User: The target is a DUF4145 domain-containing protein.

Target sequence: MEISKLDVATRQLESAIALHFSGGDYLAVVTLAGAAEEILGKLLQRTGKRAMIDHLIDLDRELTGGRPFEIIRQEINGVRNSLKHANDPNEDKIVVEPGEAIAMLGRAVVNYVSLTESATPAMVRVYRQLMKLHPDVAR

Starting nanobody, numbered sequentially: QLQLVESGGGLVQAGGSLRLSCTASGSTWVMGWFRQGPGKEREFVAVIYRVTGSTYYVDSVKGRFTISRDNAKNTLYLQMNSLKSEDTAVYYCAAVKSYFNLRIYWGKGTRVTVSS

This is the structural model for those sequences.
């Protein structure tokens, strides 16, 4: 089967959303949504637009006075990366909170909407859950 | 609307200690301290992330200041030891609510004066 990167990320994201709302394993949601978030972010950057990761890096730089990019990336993506890889021989155990799942889903949805100027019904459901968790996110 | 209220500022001799507190009206993803000295622009002091507990400090306070938080109380702390006259400033609490609300919320500040 030949499939576009956009279609790969869209299927990953839709599957992660379905798993999340069916009460599935939130570690699997983080990994799957994280893969989609990264693909969508890179596709978005190819068009000269800013991905969610770029906004998070800017925020960290504003908060910290400009610490190195690799340290910022580790802070923002550390959980996702630890769920995919075992490159650090000193990392035997990790801590993951359930809130990581909805956060990564939200990051991926923002990238998708920025890239495509559209949203699926499942993605609207993610947005509604995020607005309930953060009721004063007006603006 | 996130509200931040600082306390613990005051007058202290050089070499002394103070502990600042900041209570948030709700949960936050990341919190930090900034300060503004006389005639200076506001500068970063320290930050702590909720989930990882990761901290980061400006070089001038490393080893002297310790940032911490009590998530159950939505309260941020700054333990300031070995205070110097250059630490004199209004100290501001700052917070970001979540990945999806990247706005930085600010407290009104608490004044710290370090006398020689």

Model: All structures and binding effects here are computed predictions rather than measurements.

User: What is the effect of L102G, in the binder's CDR3 loop, on binding?

Model: The starting design has no reliable placement on the target, so L102 has no contacts to describe. The predicted effect is about neutral. Removing the side chain leaves the placement unresolved, and the start remains the best design so far.

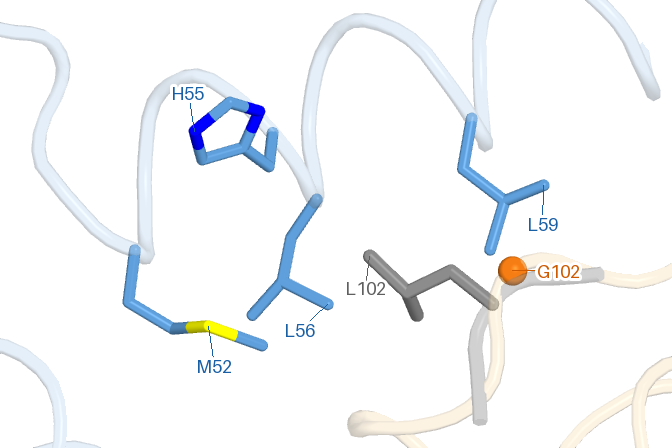
Close-up of L102G, with the old side chain gray, the new one orange, and target M52, H55, L56 and L59 blue. Dashes in these pictures mark polar contacts in a single prediction; some don't hold up in repeat predictions, and the text doesn't count them.

User: How would you characterise V47L/S54T/F100Y, spanning the CDR2 region and CDR3?

Model: These residues have no dependable contacts either. The mutant is unfavourable: predicted binding suffers. Each side chain grows a little, but with the placement still uncertain, contacts cannot explain the loss.

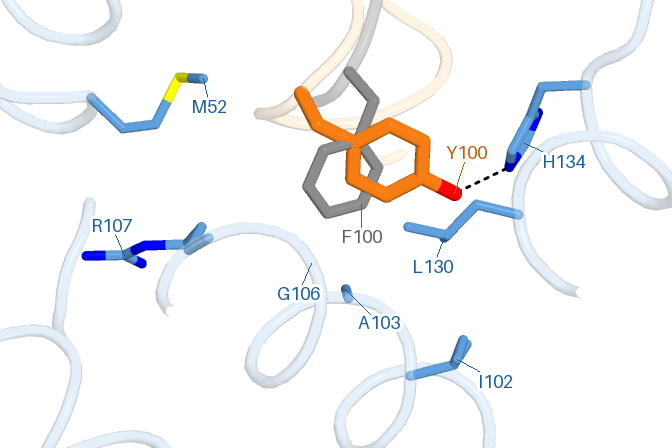
F100Y is shown with target M52, A103, G106, R107 and L130.

User: Does Y99R, in CDR3, compromise binding relative to the best design so far?

Model: Y99 has no settled partners to lose. The edit is a predicted improvement and is carried forward. The binder now takes a defined position, with R99 lying against target L56 and A103 and forming a salt bridge to target E100. That charge pair probably helps anchor the loop.

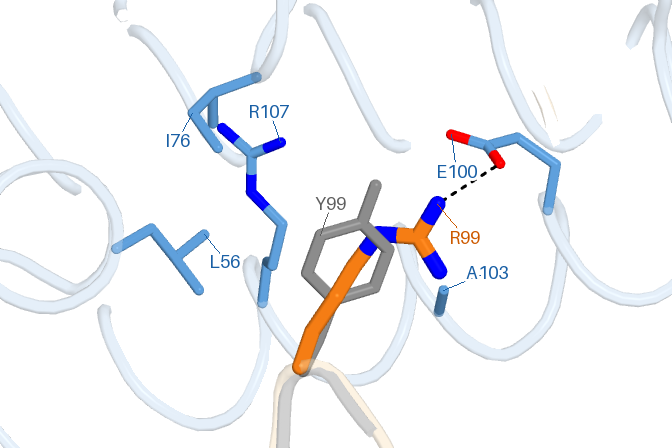
Y99R is shown with target L56, E100 and A103.

User: Does Y49L/K97R/Y105F disrupt association with the target?

Model: In CDR2, Y49 hydrogen-bonds to target D60 and rests against target E75. In CDR3, K97 forms a salt bridge with target D136, which the binder's Y105 grazes. Predicted association is severely disrupted, and the mutant has no clear placement. Leucine cannot make the tyrosine's hydrogen bond, a plausible cause, though the other edits may contribute.

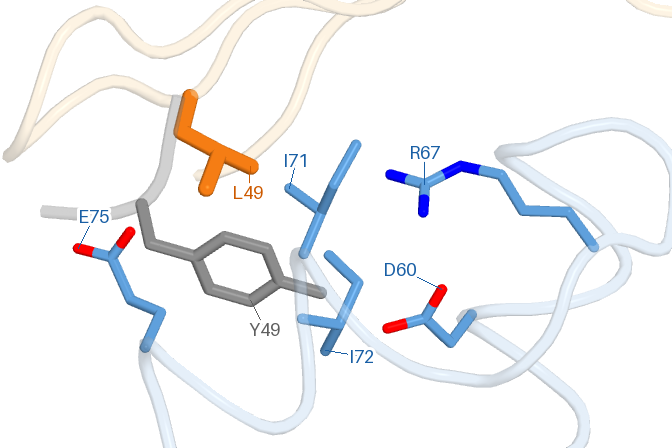
Y49L is shown with target D60, R67 and E75.

User: What verdict would you give V51I/Y56I, in and beside CDR2?

Model: V51 only brushes target V79, V95, E97 and E100, while Y56 lies against target T64 and R67. The verdict is unfavourable; predicted binding goes down. The binder no longer docks reliably, perhaps because branched isoleucine cannot replace the flat ring at 56.

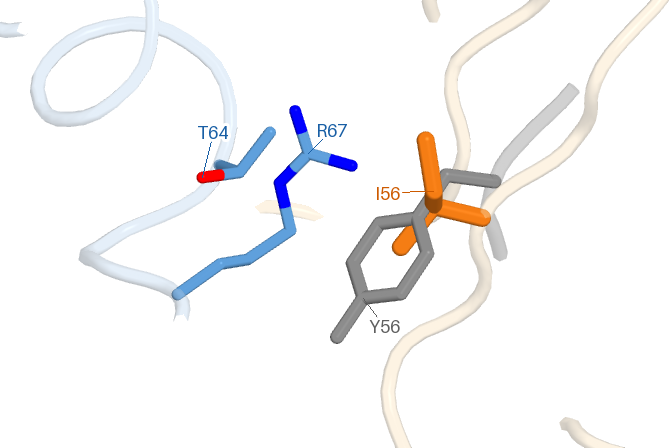
Y56I is shown with target T64 and R67.

User: Is binding diminished in the W29V/Y49R/T52Y mutant?

Model: W29, in CDR1, sits against target L56 and I76, while Y49 and T52 hydrogen-bond to target D60 and E75, respectively. Predicted binding is greatly diminished, with no defined placement. Losing hydrophobic surface while disturbing both polar contacts may be too much, but no single edit can be blamed.

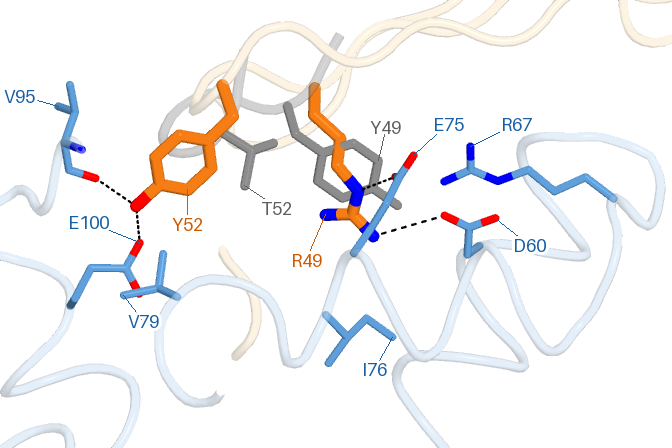
T52Y and Y49R are shown with target D60, E75 and I76.

User: What effect does S54R have on its own?

Model: S54, in CDR2, hydrogen-bonds to target E75. The predicted effect is strongly negative, and the binder's position becomes uncertain. Although arginine could in principle pair with glutamate, this spot seems to suit a short hydroxyl side chain better than a long charged one.

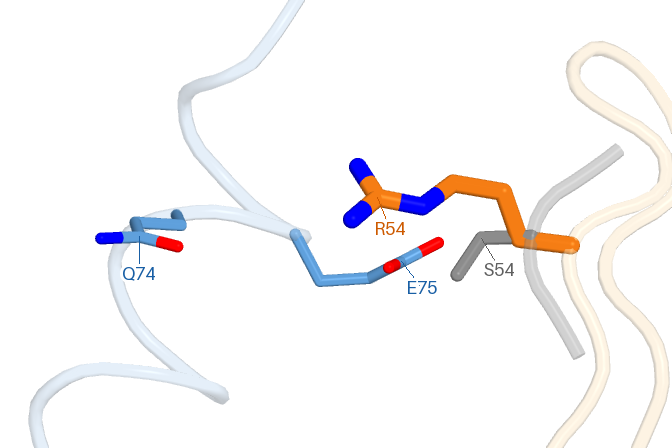
S54R is shown with target Q74 and E75.

User: Characterise the effect of Y49K/Y56Q/R99A on binding.

Model: Y49 bonds to target D60, Y56 meets target T64 and R67, and R99 pairs with target E100. The mutant is very unfavourable: predicted binding suffers badly. No reliable complex emerges, probably because both aromatic rings and the salt bridge disappear together.

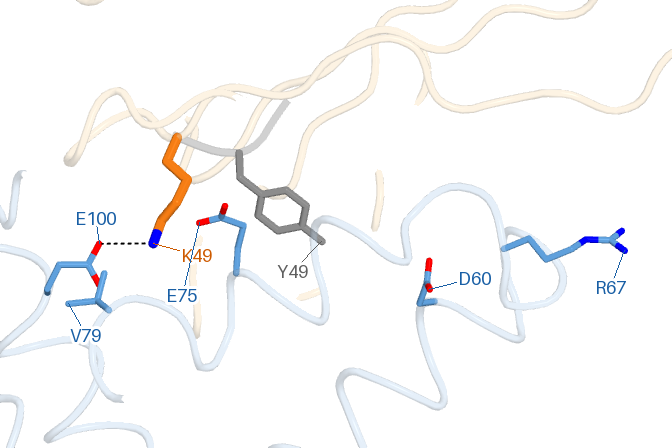
Y49K is shown with target D60, R67 and E75.

User: Does I104L compromise binding?

Model: I104, in CDR3, nestles against L59, E62 and L63 on a target helix. The edit heavily compromises predicted binding, leaving no clear placement. Leucine has the same size but branches farther from the backbone, so shape apparently matters here as well as hydrophobicity.

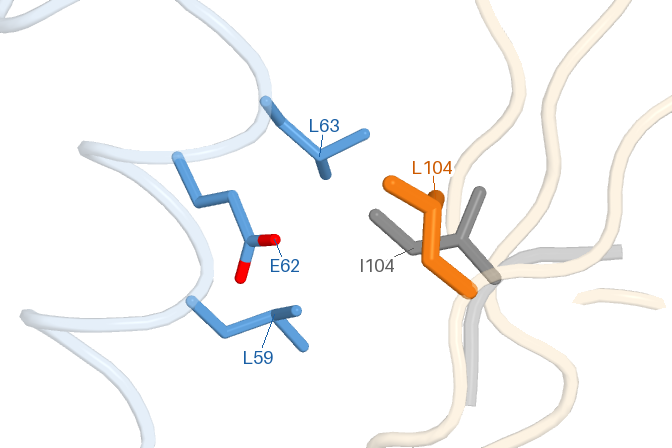
I104L is shown with target L59, E62 and L63.

User: Does Y56Q/R99L disrupt the association?

Model: Y56 rests on target T64 and R67, and R99 touches target L56 and A103 while pairing with target E100. Modelled association is badly disrupted, and the docking is unresolved. Glutamine lacks the ring and leucine lacks the charge; either loss could be responsible.

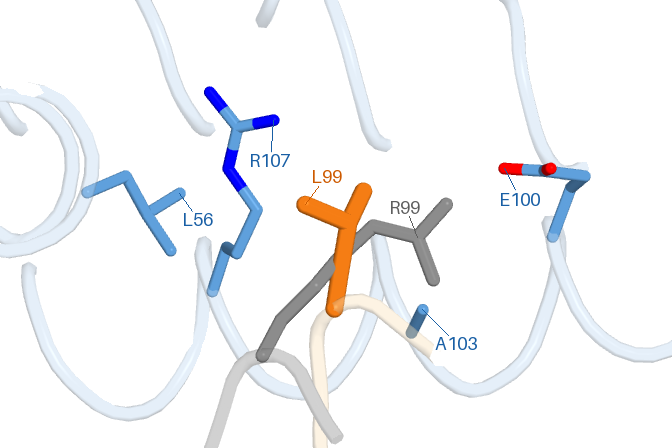
R99L is shown with target L56, E100 and A103.

User: What is your verdict on Y56D/F100Y?

Model: Y56 contacts target T64 and R67, while F100 lies against target A103, G106, R107 and L130. The verdict is unfavourable; predicted binding falls sharply, with no dependable placement. Aspartate gives up the ring's packing, and a hydroxyl at 100 may suit its largely nonpolar surroundings poorly, but the effects cannot be separated.

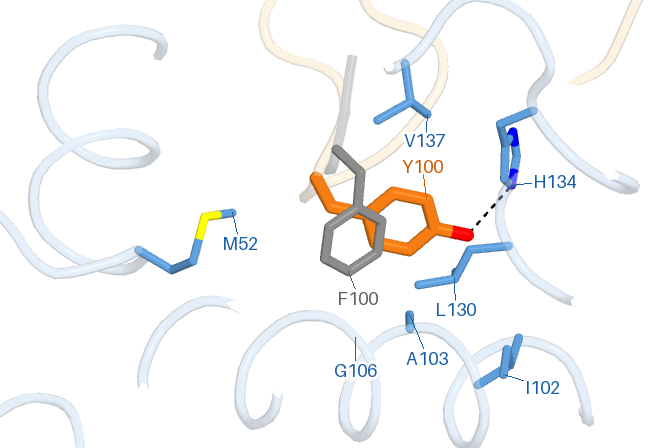
F100Y is shown with target A103, G106 and L130.

User: Is binding diminished in R50S/V51S/R99Y?

Model: R50 and R99 form salt bridges with target E97 and E100, respectively, and V51 makes only glancing contacts. Predicted binding is essentially undiminished, though no better, so the Y99R mutant stays the best design so far.

S50 has no steady partner, and S51 grazes target E97 and E100. Y99 lies against target M52, A103, G106 and L130 and hydrogen-bonds to the backbone of target I102, while F100 loses target A103. The ring's contacts may offset the lost salt bridges.

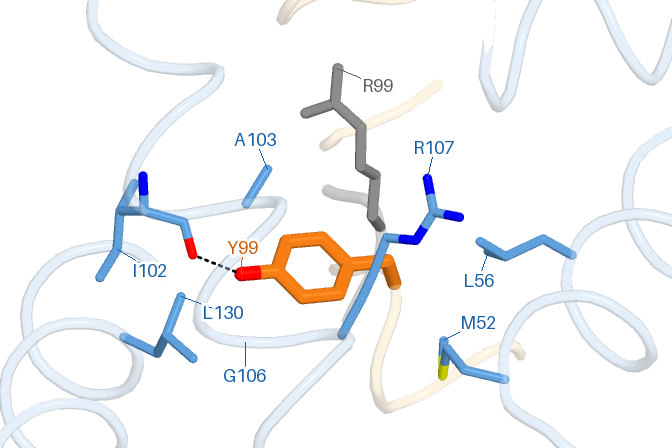
R99Y is shown with target M52, I102, A103, G106 and L130.

User: What is the effect of Y49N/R99F?

Model: Y49 hydrogen-bonds to target D60 and leans on target E75, while R99 pairs with target E100. The predicted effect is negative, with no settled placement. Asparagine may be too short to stand in for tyrosine, and phenylalanine offers neither a charge nor a hydroxyl.

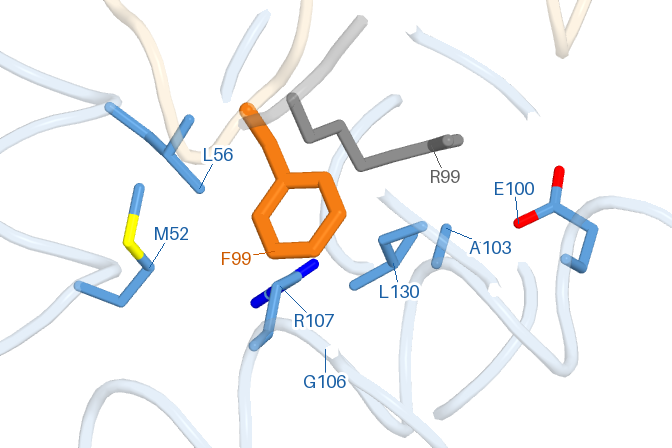
R99F is shown with target M52, L56, E100 and A103.

User: How would you characterise W29Y/K97P?

Model: W29 contacts target L56 and I76, and K97 has its salt bridge to target D136. The mutant is very favourable: predicted binding improves greatly, and both edits join Y99R in the best design so far.

Y29 now rests on target L59, and P97 only skims target D136. F100 gains target M52, while F44 and V96 lose target L63 and R99 loses target A103. These contacts do not explain so large a gain. Proline may stiffen CDR3, or the smaller ring may fit better, but neither edit is tested alone.

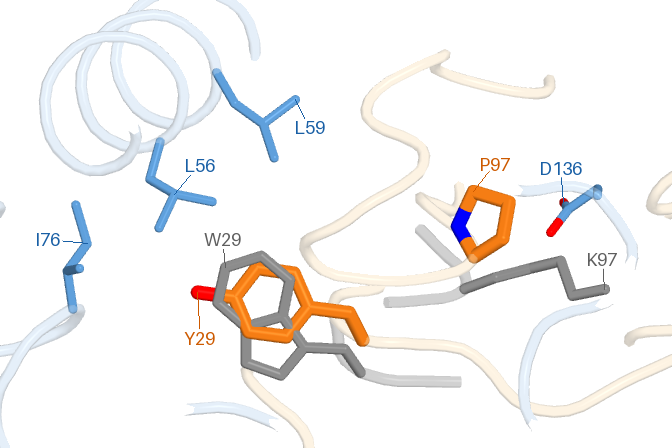
W29Y and K97P are shown with target L56, L59, I76 and D136.

User: Does R50S/Y56W/R99Y compromise binding relative to that design?

Model: R50 pairs with target E97, Y56 meets target T64 and R67, and R99 touches target L56 while pairing with target E100. The mutant is a predicted improvement and becomes the best design so far.

The binder shifts on the target. S50 has no steady contact, W56 spreads across target T64, R67, P68 and I71, and Y99 meets target M52, L56, A103 and R107. Y29 gains target L56, F44 regains target L63, and V51 gains target G99, while F100 loses target M52, A103 and R107. Broader aromatic packing may outweigh the salt bridges, though the credit belongs to the edits jointly.

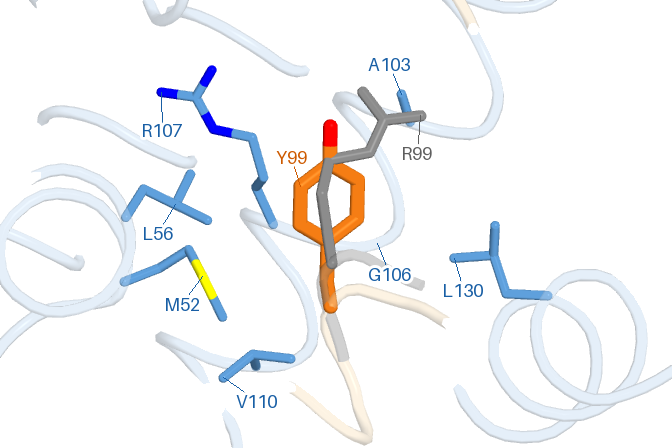
R99Y is shown with target M52, L56, A103 and R107, with the old binder laid onto the new pose.

User: Does T52H/W56E disrupt association?

Model: T52 touches and hydrogen-bonds to target E75, and W56 covers target T64, R67, P68 and I71. Predicted association is severely disrupted. H52 bonds to target E100 instead, and E56 keeps only target R67, forming a salt bridge with it. The new polar contacts apparently cannot repay the loss of the broad ring and the bond to target E75.

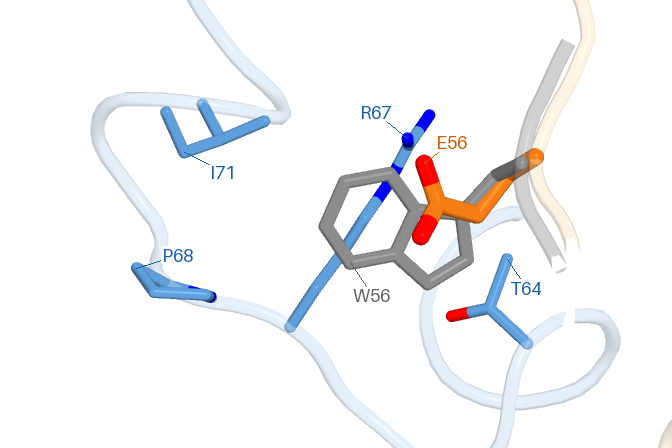
W56E is shown with target T64, R67, P68 and I71.

User: What verdict would you give V51R/W56N?

Model: V51 sits against target G99 and E100, and W56 spans target T64, R67, P68 and I71. The verdict is unfavourable; predicted binding drops steeply.

R51 touches target E100 without a salt bridge, and N56 retains only target R67. Y99 gains target G106 and backbone hydrogen bonds to target I102 and A103, but loses target L56. Packing also lapses between T52 and target E75, and between F100 and target Y127. Losing tryptophan's surface is a likely cause, although R51 may share the blame.

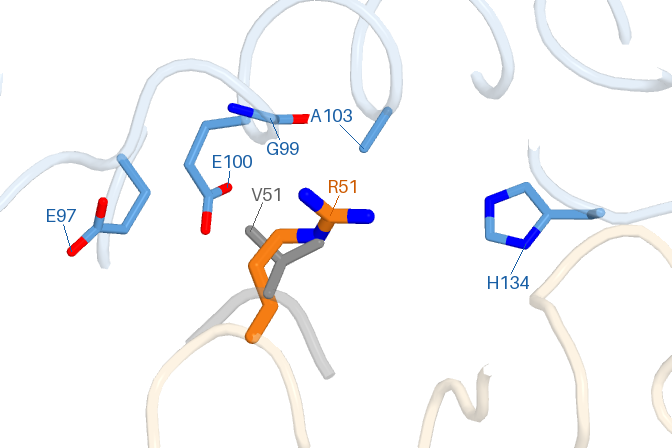
V51R is shown with target E97, G99 and E100.

User: Is binding diminished in Y49F/W56Y?

Model: Y49 bonds to target D60 and rests against target E75, while W56 covers its patch around target P68. Predicted binding is diminished. F49 keeps target E75 but loses the hydrogen bond, Y56 keeps target T64, R67 and I71 but misses target P68, and V51 gains target A103. Both positions stay aromatic, which suggests that the hydroxyl at 49, the larger ring at 56, or both matter.

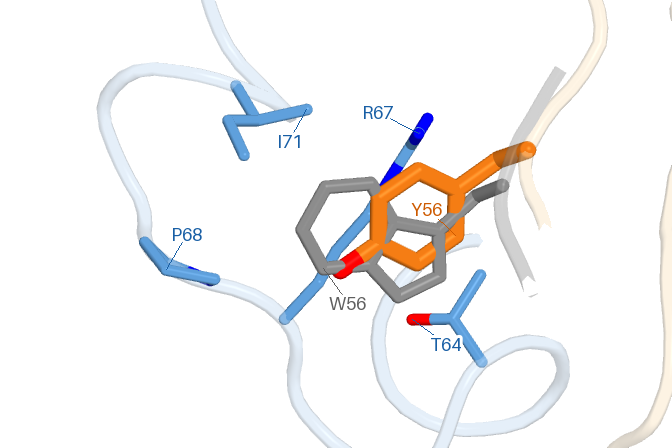
W56Y is shown with target T64, R67, P68 and I71.

User: Which design is best overall?

Model: It is W29Y/R50S/Y56W/K97P, with position 99 back to its original tyrosine. Its predicted binding is far better than the starting design's, and its interface is modelled with confidence.

Final sequence: QLQLVESGGGLVQAGGSLRLSCTASGSTYVMGWFRQGPGKEREFVAVIYSVTGSTWYVDSVKGRFTISRDNAKNTLYLQMNSLKSEDTAVYYCAAVPSYFNLRIYWGKGTRVTVSS

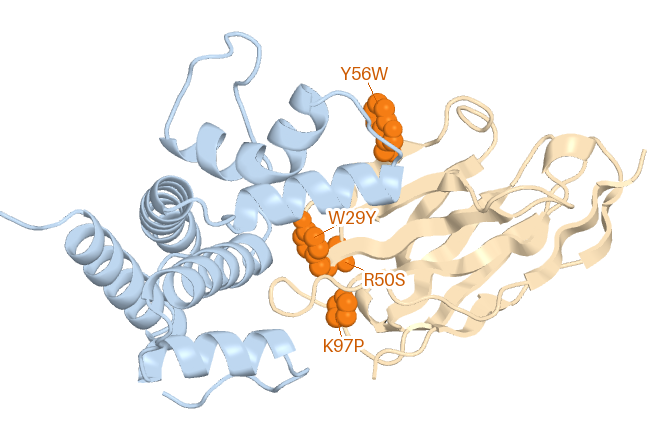
The whole final complex is shown with the target pale blue, the binder pale orange, and side chains that differ from the start as orange spheres.

User: What does this target want from a binder?

Model: The predictions favour broad hydrophobic and aromatic coverage of its helices. The binder's Y29, V30, F34, F44, V96, L102 and I104 line the target stretch from H55 to T64, and F100 meets target V109, V110, Y127, L130 and M131. Tryptophan is favoured at 56, where it reaches target P68, and tyrosine at 29 is favoured together with proline at 97. Position 99 depends on context: arginine helps the starting design, while tyrosine serves alongside S50 and W56.

They also favour hydroxyl side chains facing the target's acids: Y49 for target D60, and the small T52 and S54 for target E75.

They disfavour arginine at 54 and leucine at 104, each costly alone. Replacing Y49, putting a nonaromatic residue at 56 or adding a hydroxyl to F100 also looks best avoided, though that evidence comes only from combined edits.